Biochemist: What surface does this antibody Fv cover on its target, a UspA domain protein from Methanomicrobiales?

The target is: MTLFKKILIATDGSENNQTAVETGIEIAQACGSNVYVVYVIDMRTFESLPADVGMRDTYLLLQNEANTVLDRVRKLGGDLALETKILEGRPATEIVEFAAENSIDLIVIGTQGKTGIKRLLLGSVAETVIRSATSKVLVVKNNPITET

The starting Fv is: VH: EVQLLESGGGLVQPGGSLRLSCAASGFTFSDYDMSWVRQAPGKGLEWVSSISSDGDRIYYADSVKGRFTISRDNSKNTLYLQMNSLRAEDTAVYYCARLERIHHKLTYWADVWGQGTTVTVSS VL: QAVLTQPASLSASPGASASLTCTLRSGIRVGNFYIYWYQQKPGSPPQYLLRYESDSEKQQGSGVPSRFSGSKDASANAGILLISGLQSEDEADYYCMINLFFFFVFGGGTKLTVL

The two are predicted to dock like this:
Amino acid sequence: MTLFKKILIATDGSENNQTAVETGIEIAQACGSNVYVVYVIDMRTFESLPADVGMRDTYLLLQNEANTVLDRVRKLGGDLALETKILEGRPATEIVEFAAENSIDLIVIGTQGKTGIKRLLLGSVAETVIRSATSKVLVVKNNPITET
Amino acid sequence: EVQLLESGGGLVQPGGSLRLSCAASGFTFSDYDMSWVRQAPGKGLEWVSSISSDGDRIYYADSVKGRFTISRDNSKNTLYLQMNSLRAEDTAVYYCARLERIHHKLTYWADVWGQGTTVTVSS
Amino acid sequence: QAVLTQPASLSASPGASASLTCTLRSGIRVGNFYIYWYQQKPGSPPQYLLRYESDSEKQQGSGVPSRFSGSKDASANAGILLISGLQSEDEADYYCMINLFFFFVFGGGTKLTVL
């Protein structure tokens, strides 16, 4: 199987991102891909902290959140050859740079993240990744499915 | 060939002031974040302060916040530490350190250290 | 509670191995962090030895012998500096360090004696 050898899934653990994570894993299972899952701690979080909130404690909190999210994705991945990484910086920049450095064949992202504005079709991170990435990009909408 | 040379240490009375300098050579100083780390006699290493390459981001340890001011002059390849309201517990060897980035991280680590300059706060 | 805890001293014989531990405070997961190691000989500044996050994310300092290596013990929540084939020149103080954001946090240091 050679369609997608290396897949990068970018996650922030939000509901908006969950379908993208699941879709990325399904594609990886079908292709037998090696998978990287990344959570990016956004540096903008630290630019707007209230005066009485410490940067050190905030950093530890975000590290623990990232661990929880990545552990959940690792369990969902089952027997896949899957690596998780916590990156730090500007999310779109980190995703694109990591993808290039690791020769990623497919980047899988959601349309929106934690701070997504529902009236927008495409969040700023997804838009920037599409414009800047040299690999293929799959953008996954979080559309409800019909129950029966 | 990368070198950091501290100066400006000495004996000072409690409540006094000193200004430490660190002359950098063998690298492009304006590309690097910098730090001060101190070591009290017979004690371990204690981080004091860090400053970004452009001078826009500055961080202090709680023990020195409000009393110490870190600065840099990139045209002179020099890092400074202005120490005011000195206390006996500020007695230490003060090291200048060059910081390197960890790729994909917001964190830095000290790769090159100077020889240190001694500050003694005593009445 | 200290963020990083190191034993104050350790003794080992020439040619043996020494395992220096750096234990992180409860609530700080060792798996998330690069553990940095510094050597300091009497009268000298600290010198960078190596850093370790994982076997794929590690780095040996320039000129640092391969008998120095880093690892982690997840069950003890600790970083480990292993020095094999101990030589008398390895007698020094050893400090571990992590970053909490831009804050540098050092352990208290371990004095290694080679007897």

Structural biologist: It covers a largely hydrophobic helical patch around F46, M55, Y59 and L60, a strand at I86 to E88, and an acidic helix bearing E94, E97 and E101. Antibody residues carry HC or LC for heavy or light chain, numbered sequentially along each; the rest are the target's. All structures and effects on binding here are computed, not measured. Each trial is compared with the parent, the best design so far.

Biochemist: Is HC H104Y an improvement over the starting design?

Structural biologist: No, it's predicted to be a large step backward. In CDR-H3, the histidine nestles against L87, E97, F98 and E101, hydrogen bonds to E94 and E101, and pairs its backbone with that of E88. The tyrosine variant can't be placed reliably. Its larger ring probably can't reproduce the bonds of histidine's nitrogens.

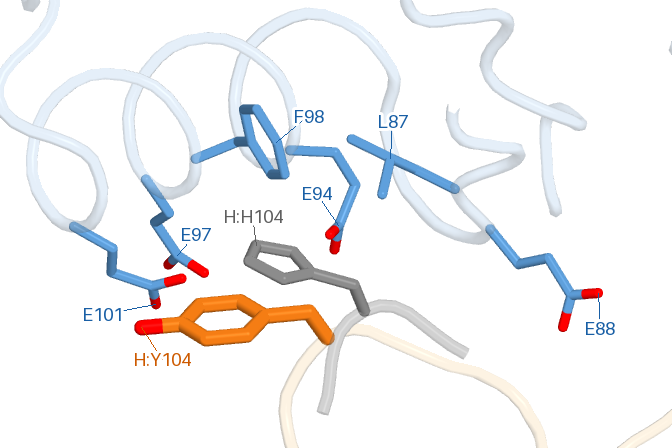
HC H104Y laid onto the parent's pose, with the old side chain gray, the new one orange, and target L87, E88, E94, E97, F98 and E101 blue. Each close-up shows one of several predicted models, with close polar atoms joined by dashes; some don't hold up in repeat predictions, and the text doesn't count them.

Biochemist: Does LC N99W with LC F101E undermine what the parent does well?

Structural biologist: Yes, severely, in the prediction. In the parent's CDR-L3, LC N99 only grazes Y59, while LC F101 rests against F46, M55 and Y59. No dependable arrangement emerges for the variant. Burying a charge there is probably costly, though the bulky tryptophan could also contribute.

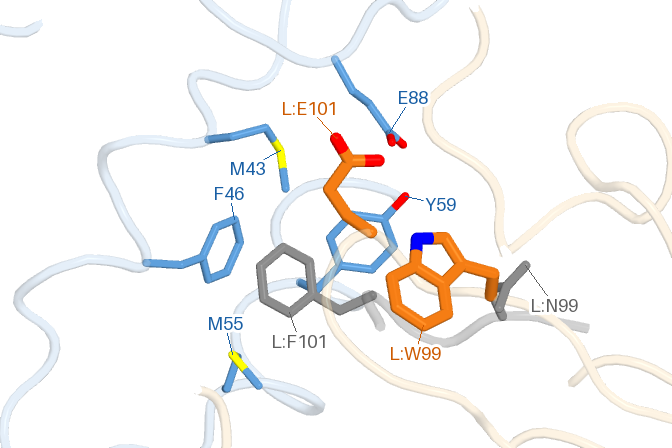
LC N99W and LC F101E with target M43, F46, M55, Y59 and E88.

Biochemist: How's binding affected by LC N99R?

Structural biologist: Predicted binding hardly changes, so the parent stays. Arginine trades the glancing Y59 contact for a salt bridge with E88, but the antibody shifts and HC H104 loses its backbone bond to that residue. Gains and losses may cancel.

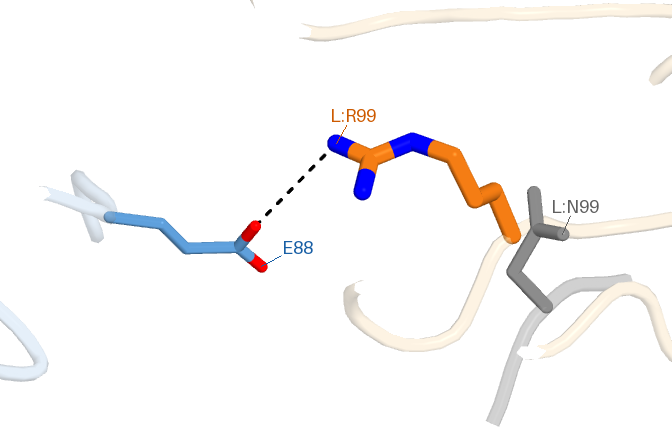
LC N99R with target E88.

Biochemist: Does HC H104A favour or disfavour binding?

Structural biologist: It strongly disfavours predicted binding. Alanine merely brushes E97, and the histidine's network disappears. The antibody moves, and neighbouring HC H103 and HC K105 lose their hydrogen bonds to E101 and I86. With both larger and smaller replacements faring badly, histidine's particular shape and polarity seem to anchor the loop.

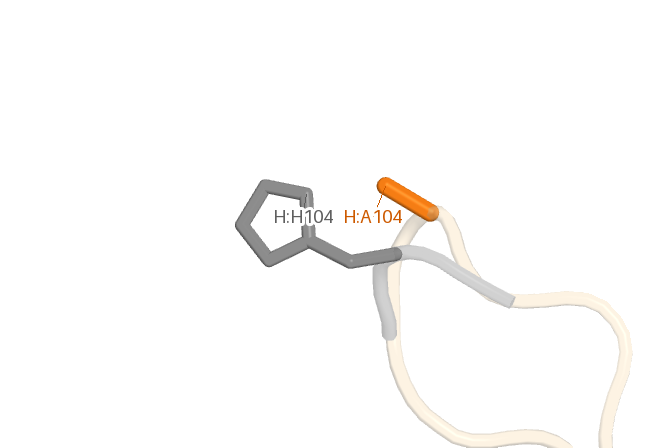
HC H104A, with the parent laid onto the new pose and no target residue near enough to draw.

Biochemist: Where does LC F101H land relative to the parent?

Structural biologist: Far below it, as modelled. Histidine still meets F46 and Y59 but exchanges M55 for M43, and the antibody shifts, breaking the HC H104 backbone bond to E88. This patch apparently prefers a nonpolar partner to a polar ring.

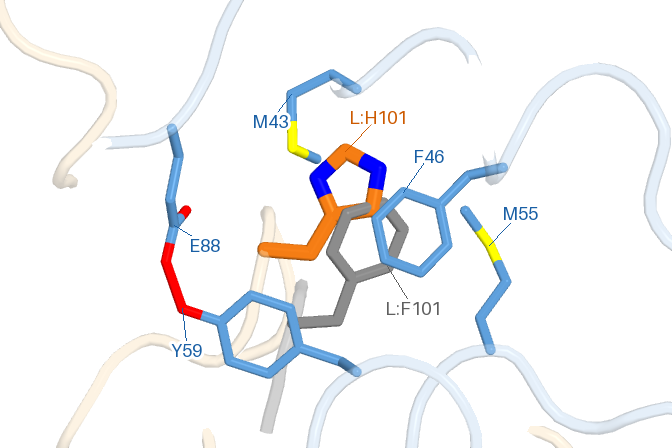
LC F101H with target M43, F46, M55, Y59 and E88.

Biochemist: Is LC N99D an improvement over the parent?

Structural biologist: Yes, a predicted improvement, and it's carried forward. The faint Y59 contact goes, and aspartate has no lasting partner on the target. Elsewhere, LC F33 gains contact with L60 and LC E57 forms a salt bridge with K85, while LC R29 loses one with D71. The benefit looks indirect, perhaps from how the loops settle.

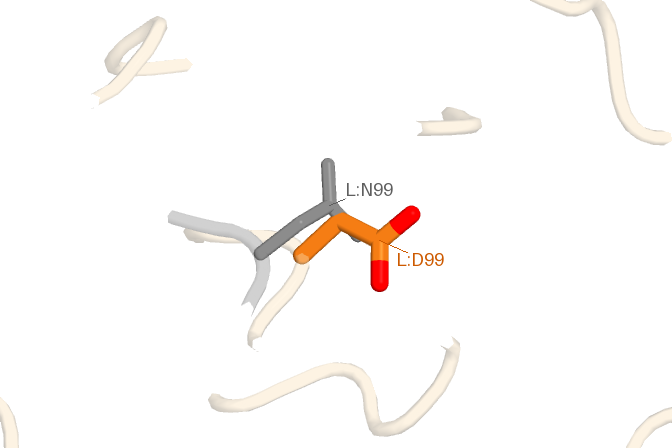
LC N99D, with no target residue near enough to draw.

Biochemist: Does LC N32D undermine this new parent?

Structural biologist: Yes, predicted binding falls sharply. In CDR-L1, both asparagine and aspartate hydrogen bond to N67 and make a backbone hydrogen bond with Q63. Only some packing against Q63 is lost, which doesn't explain so large a drop.

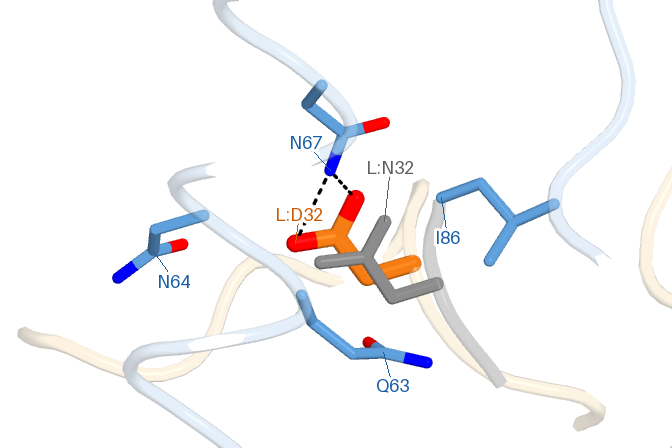
LC N32D with target Q63, N64, N67 and I86.

Biochemist: How's binding affected by HC H103K together with LC F101L?

Structural biologist: Positively, the prediction says, and both join the parent. In CDR-H3, lysine replaces histidine's hydrogen bond to E101 with a salt bridge and close packing, which suits that acidic helix. Leucine keeps phenylalanine's hydrophobic contacts with F46, M55 and Y59. HC R101 also gains a salt bridge with E94, HC L106 meets F46, and LC F102 meets M55. Neither mutation can be credited separately.

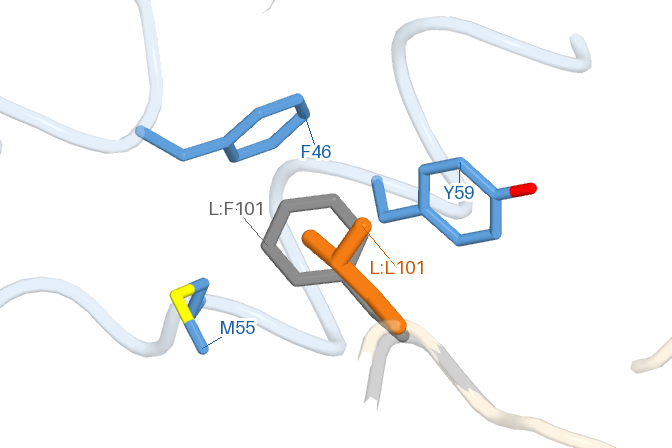
LC F101L with target F46, M55 and Y59.

Biochemist: Does LC L100P with the reversion LC L101F favour or disfavour binding?

Structural biologist: The pair heavily disfavours computed binding. In CDR-L3, LC L100 lies against R56 and L60, whereas proline touches R56 and Y59. The restored phenylalanine keeps leucine's partners, but LC F33 loses Q63 and LC F102 loses M55. Proline may constrain the loop awkwardly, though its effect isn't isolated.

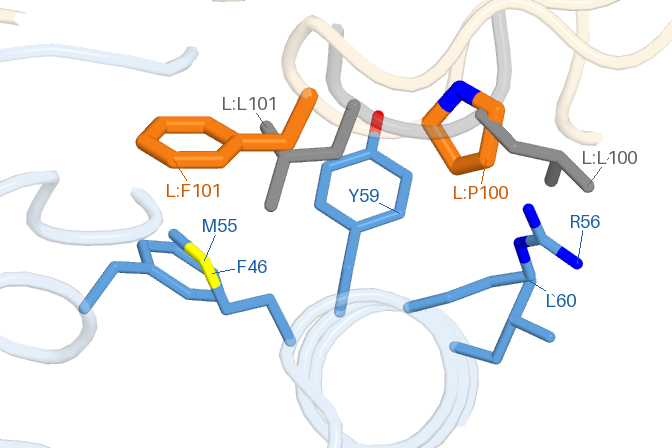
LC L100P and LC L101F with target F46, M55, R56, Y59 and L60.

Biochemist: Where does HC S52N with LC N32D land?

Structural biologist: On par with the parent in the prediction, and neither is kept. HC position 52, in CDR-H2, has no persistent target contact either way. The aspartate retains asparagine's bonds and, this time, its packing against Q63, although HC R101 loses its bridge to E94. Both the parent and the accompanying mutation differ from the earlier LC N32D trial, so why it's tolerated here is unclear.

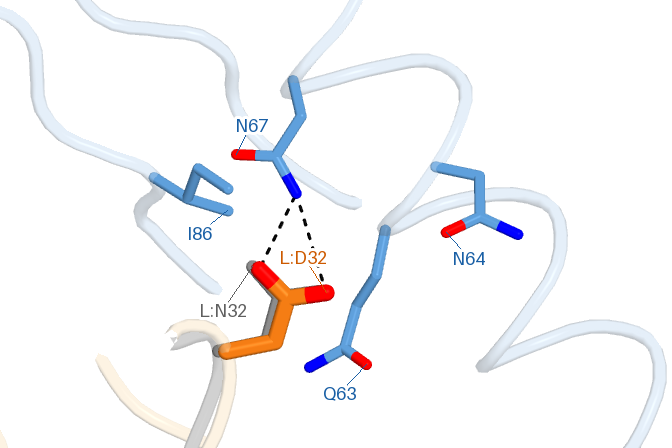
LC N32D with target Q63, N64, N67 and I86.

Biochemist: Is LC F33Q an improvement?

Structural biologist: No, it's predicted to be level, so the parent stands. This CDR-L1 phenylalanine leans on Y59, L60 and Q63, while glutamine hydrogen bonds to Q63. That bond may offset the lost packing and a few losses elsewhere, including the bridge from LC E57 to K85.

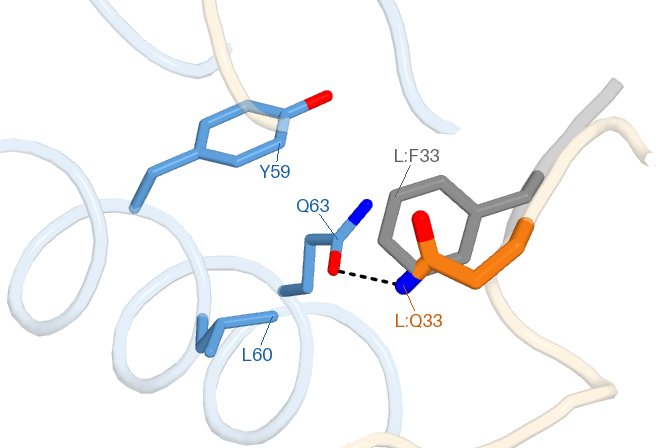
LC F33Q with target Y59, L60 and Q63.

Biochemist: Does HC K105S with LC F102L undermine the parent?

Structural biologist: Yes, modelled binding is much worse. In CDR-H3, lysine lies along E88 and hydrogen bonds to the I86 backbone; the shorter serine bonds only to E88. In CDR-L3, leucine gives up phenylalanine's contact with M55. HC R101 also loses E94, and HC H104 loses F98. Either shortened side chain could be responsible.

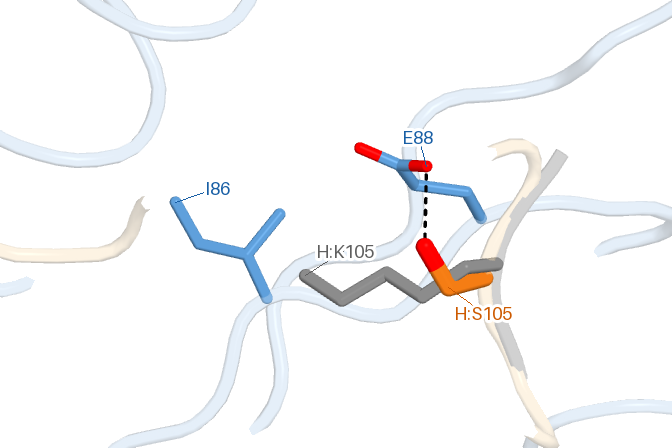
HC K105S with target I86 and E88.

Biochemist: How's binding affected by HC S53D?

Structural biologist: It isn't, really, in the prediction, and the mutation isn't kept. Neither serine nor aspartate at this CDR-H2 position engages the target steadily, so the added charge presumably has little to act on.

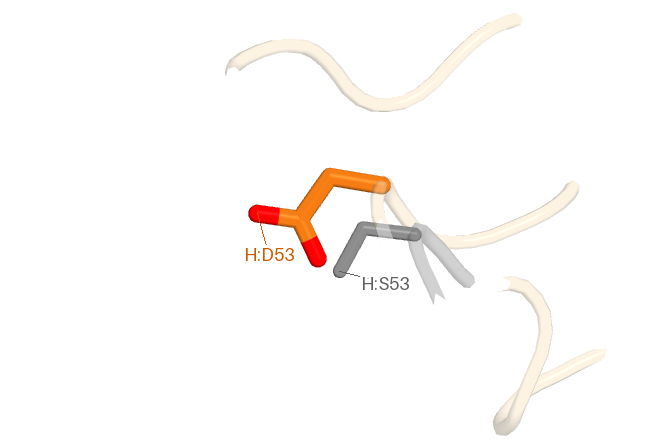
HC S53D, with no target residue near enough to draw.

Biochemist: Does HC H104D with LC N32Y favour or disfavour binding?

Structural biologist: It's expected to disfavour binding greatly. The mutations replace the histidine bonded to E94 and E101 and the asparagine bonded to Q63 and N67, and the resulting complex is too uncertain to assign contacts. The glutamates would plausibly repel aspartate, in keeping with the other losses at HC H104, but tyrosine may share the blame.

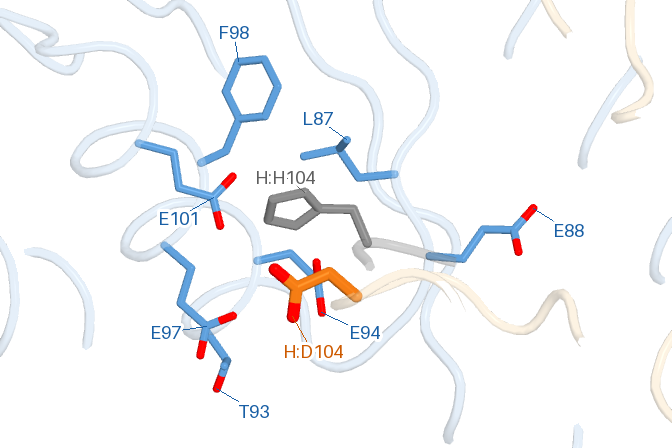
HC H104D laid onto the parent's pose, with target L87, E88, E94, E97, F98 and E101.

Biochemist: Where does HC R101K with LC E57D land relative to the parent?

Structural biologist: Far below it in predicted binding. HC R101 in CDR-H3 pairs with E94, and LC E57 in CDR-L2 with K85. Their replacements keep the charges but lose both bridges, probably for lack of reach. LC E53 picks up K85, yet HC H104 loses L87 and F98, and HC K105 loses I86. Each original bridge also vanishes in an earlier, neutral trial, so the combined loss or the wider CDR-H3 disturbance may matter more.

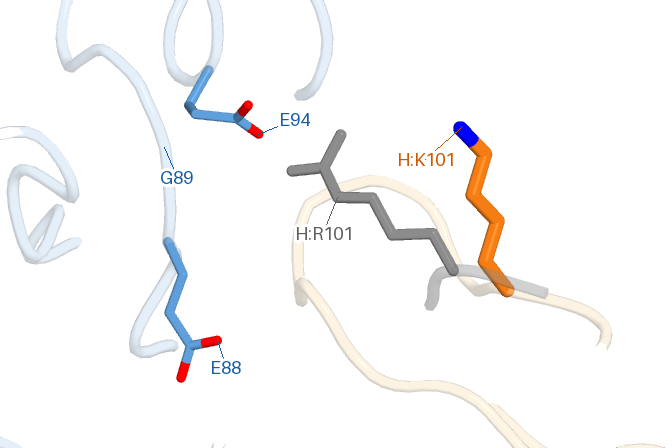
HC R101K with target E88, G89 and E94.

Biochemist: Which design comes out best overall?

Structural biologist: The one carrying LC N99D, HC H103K and LC F101L. It's predicted to bind far better than the start, with a confidently modelled interface.

Its sequence is: VH: EVQLLESGGGLVQPGGSLRLSCAASGFTFSDYDMSWVRQAPGKGLEWVSSISSDGDRIYYADSVKGRFTISRDNSKNTLYLQMNSLRAEDTAVYYCARLERIKHKLTYWADVWGQGTTVTVSS VL: QAVLTQPASLSASPGASASLTCTLRSGIRVGNFYIYWYQQKPGSPPQYLLRYESDSEKQQGSGVPSRFSGSKDASANAGILLISGLQSEDEADYYCMIDLLFFFVFGGGTKLTVL

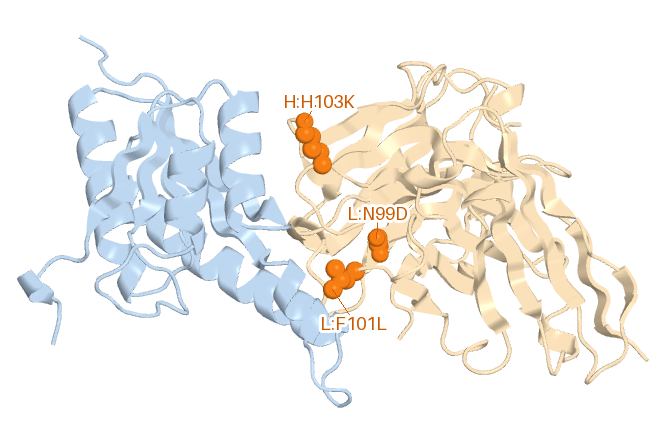
The final complex, with the target pale blue, the antibody pale orange, and HC H103K, LC N99D and LC F101L as orange spheres.

Biochemist: So what does this target want from a binder?

Structural biologist: The predictions favour a CDR-H3 anchored by histidine at HC 104, bonding to the strand and the acidic helix. Around it, the best design has long, positive side chains at HC 101, 103 and 105, though these are only changed in paired mutations, and leucine at HC 106 against M43 and F46.

On the helical patch, they favour nonpolar side chains at LC 100 to 102, with aspartate at LC 99 apparently helping indirectly. Asparagine is the safer choice at LC 32, as is glutamate at LC 57 facing K85, while LC 33 tolerates glutamine.

They argue against replacing HC H104 or putting a polar residue at LC 101 and, less certainly, against proline at LC 100 or shortening the charged side chains that reach the target.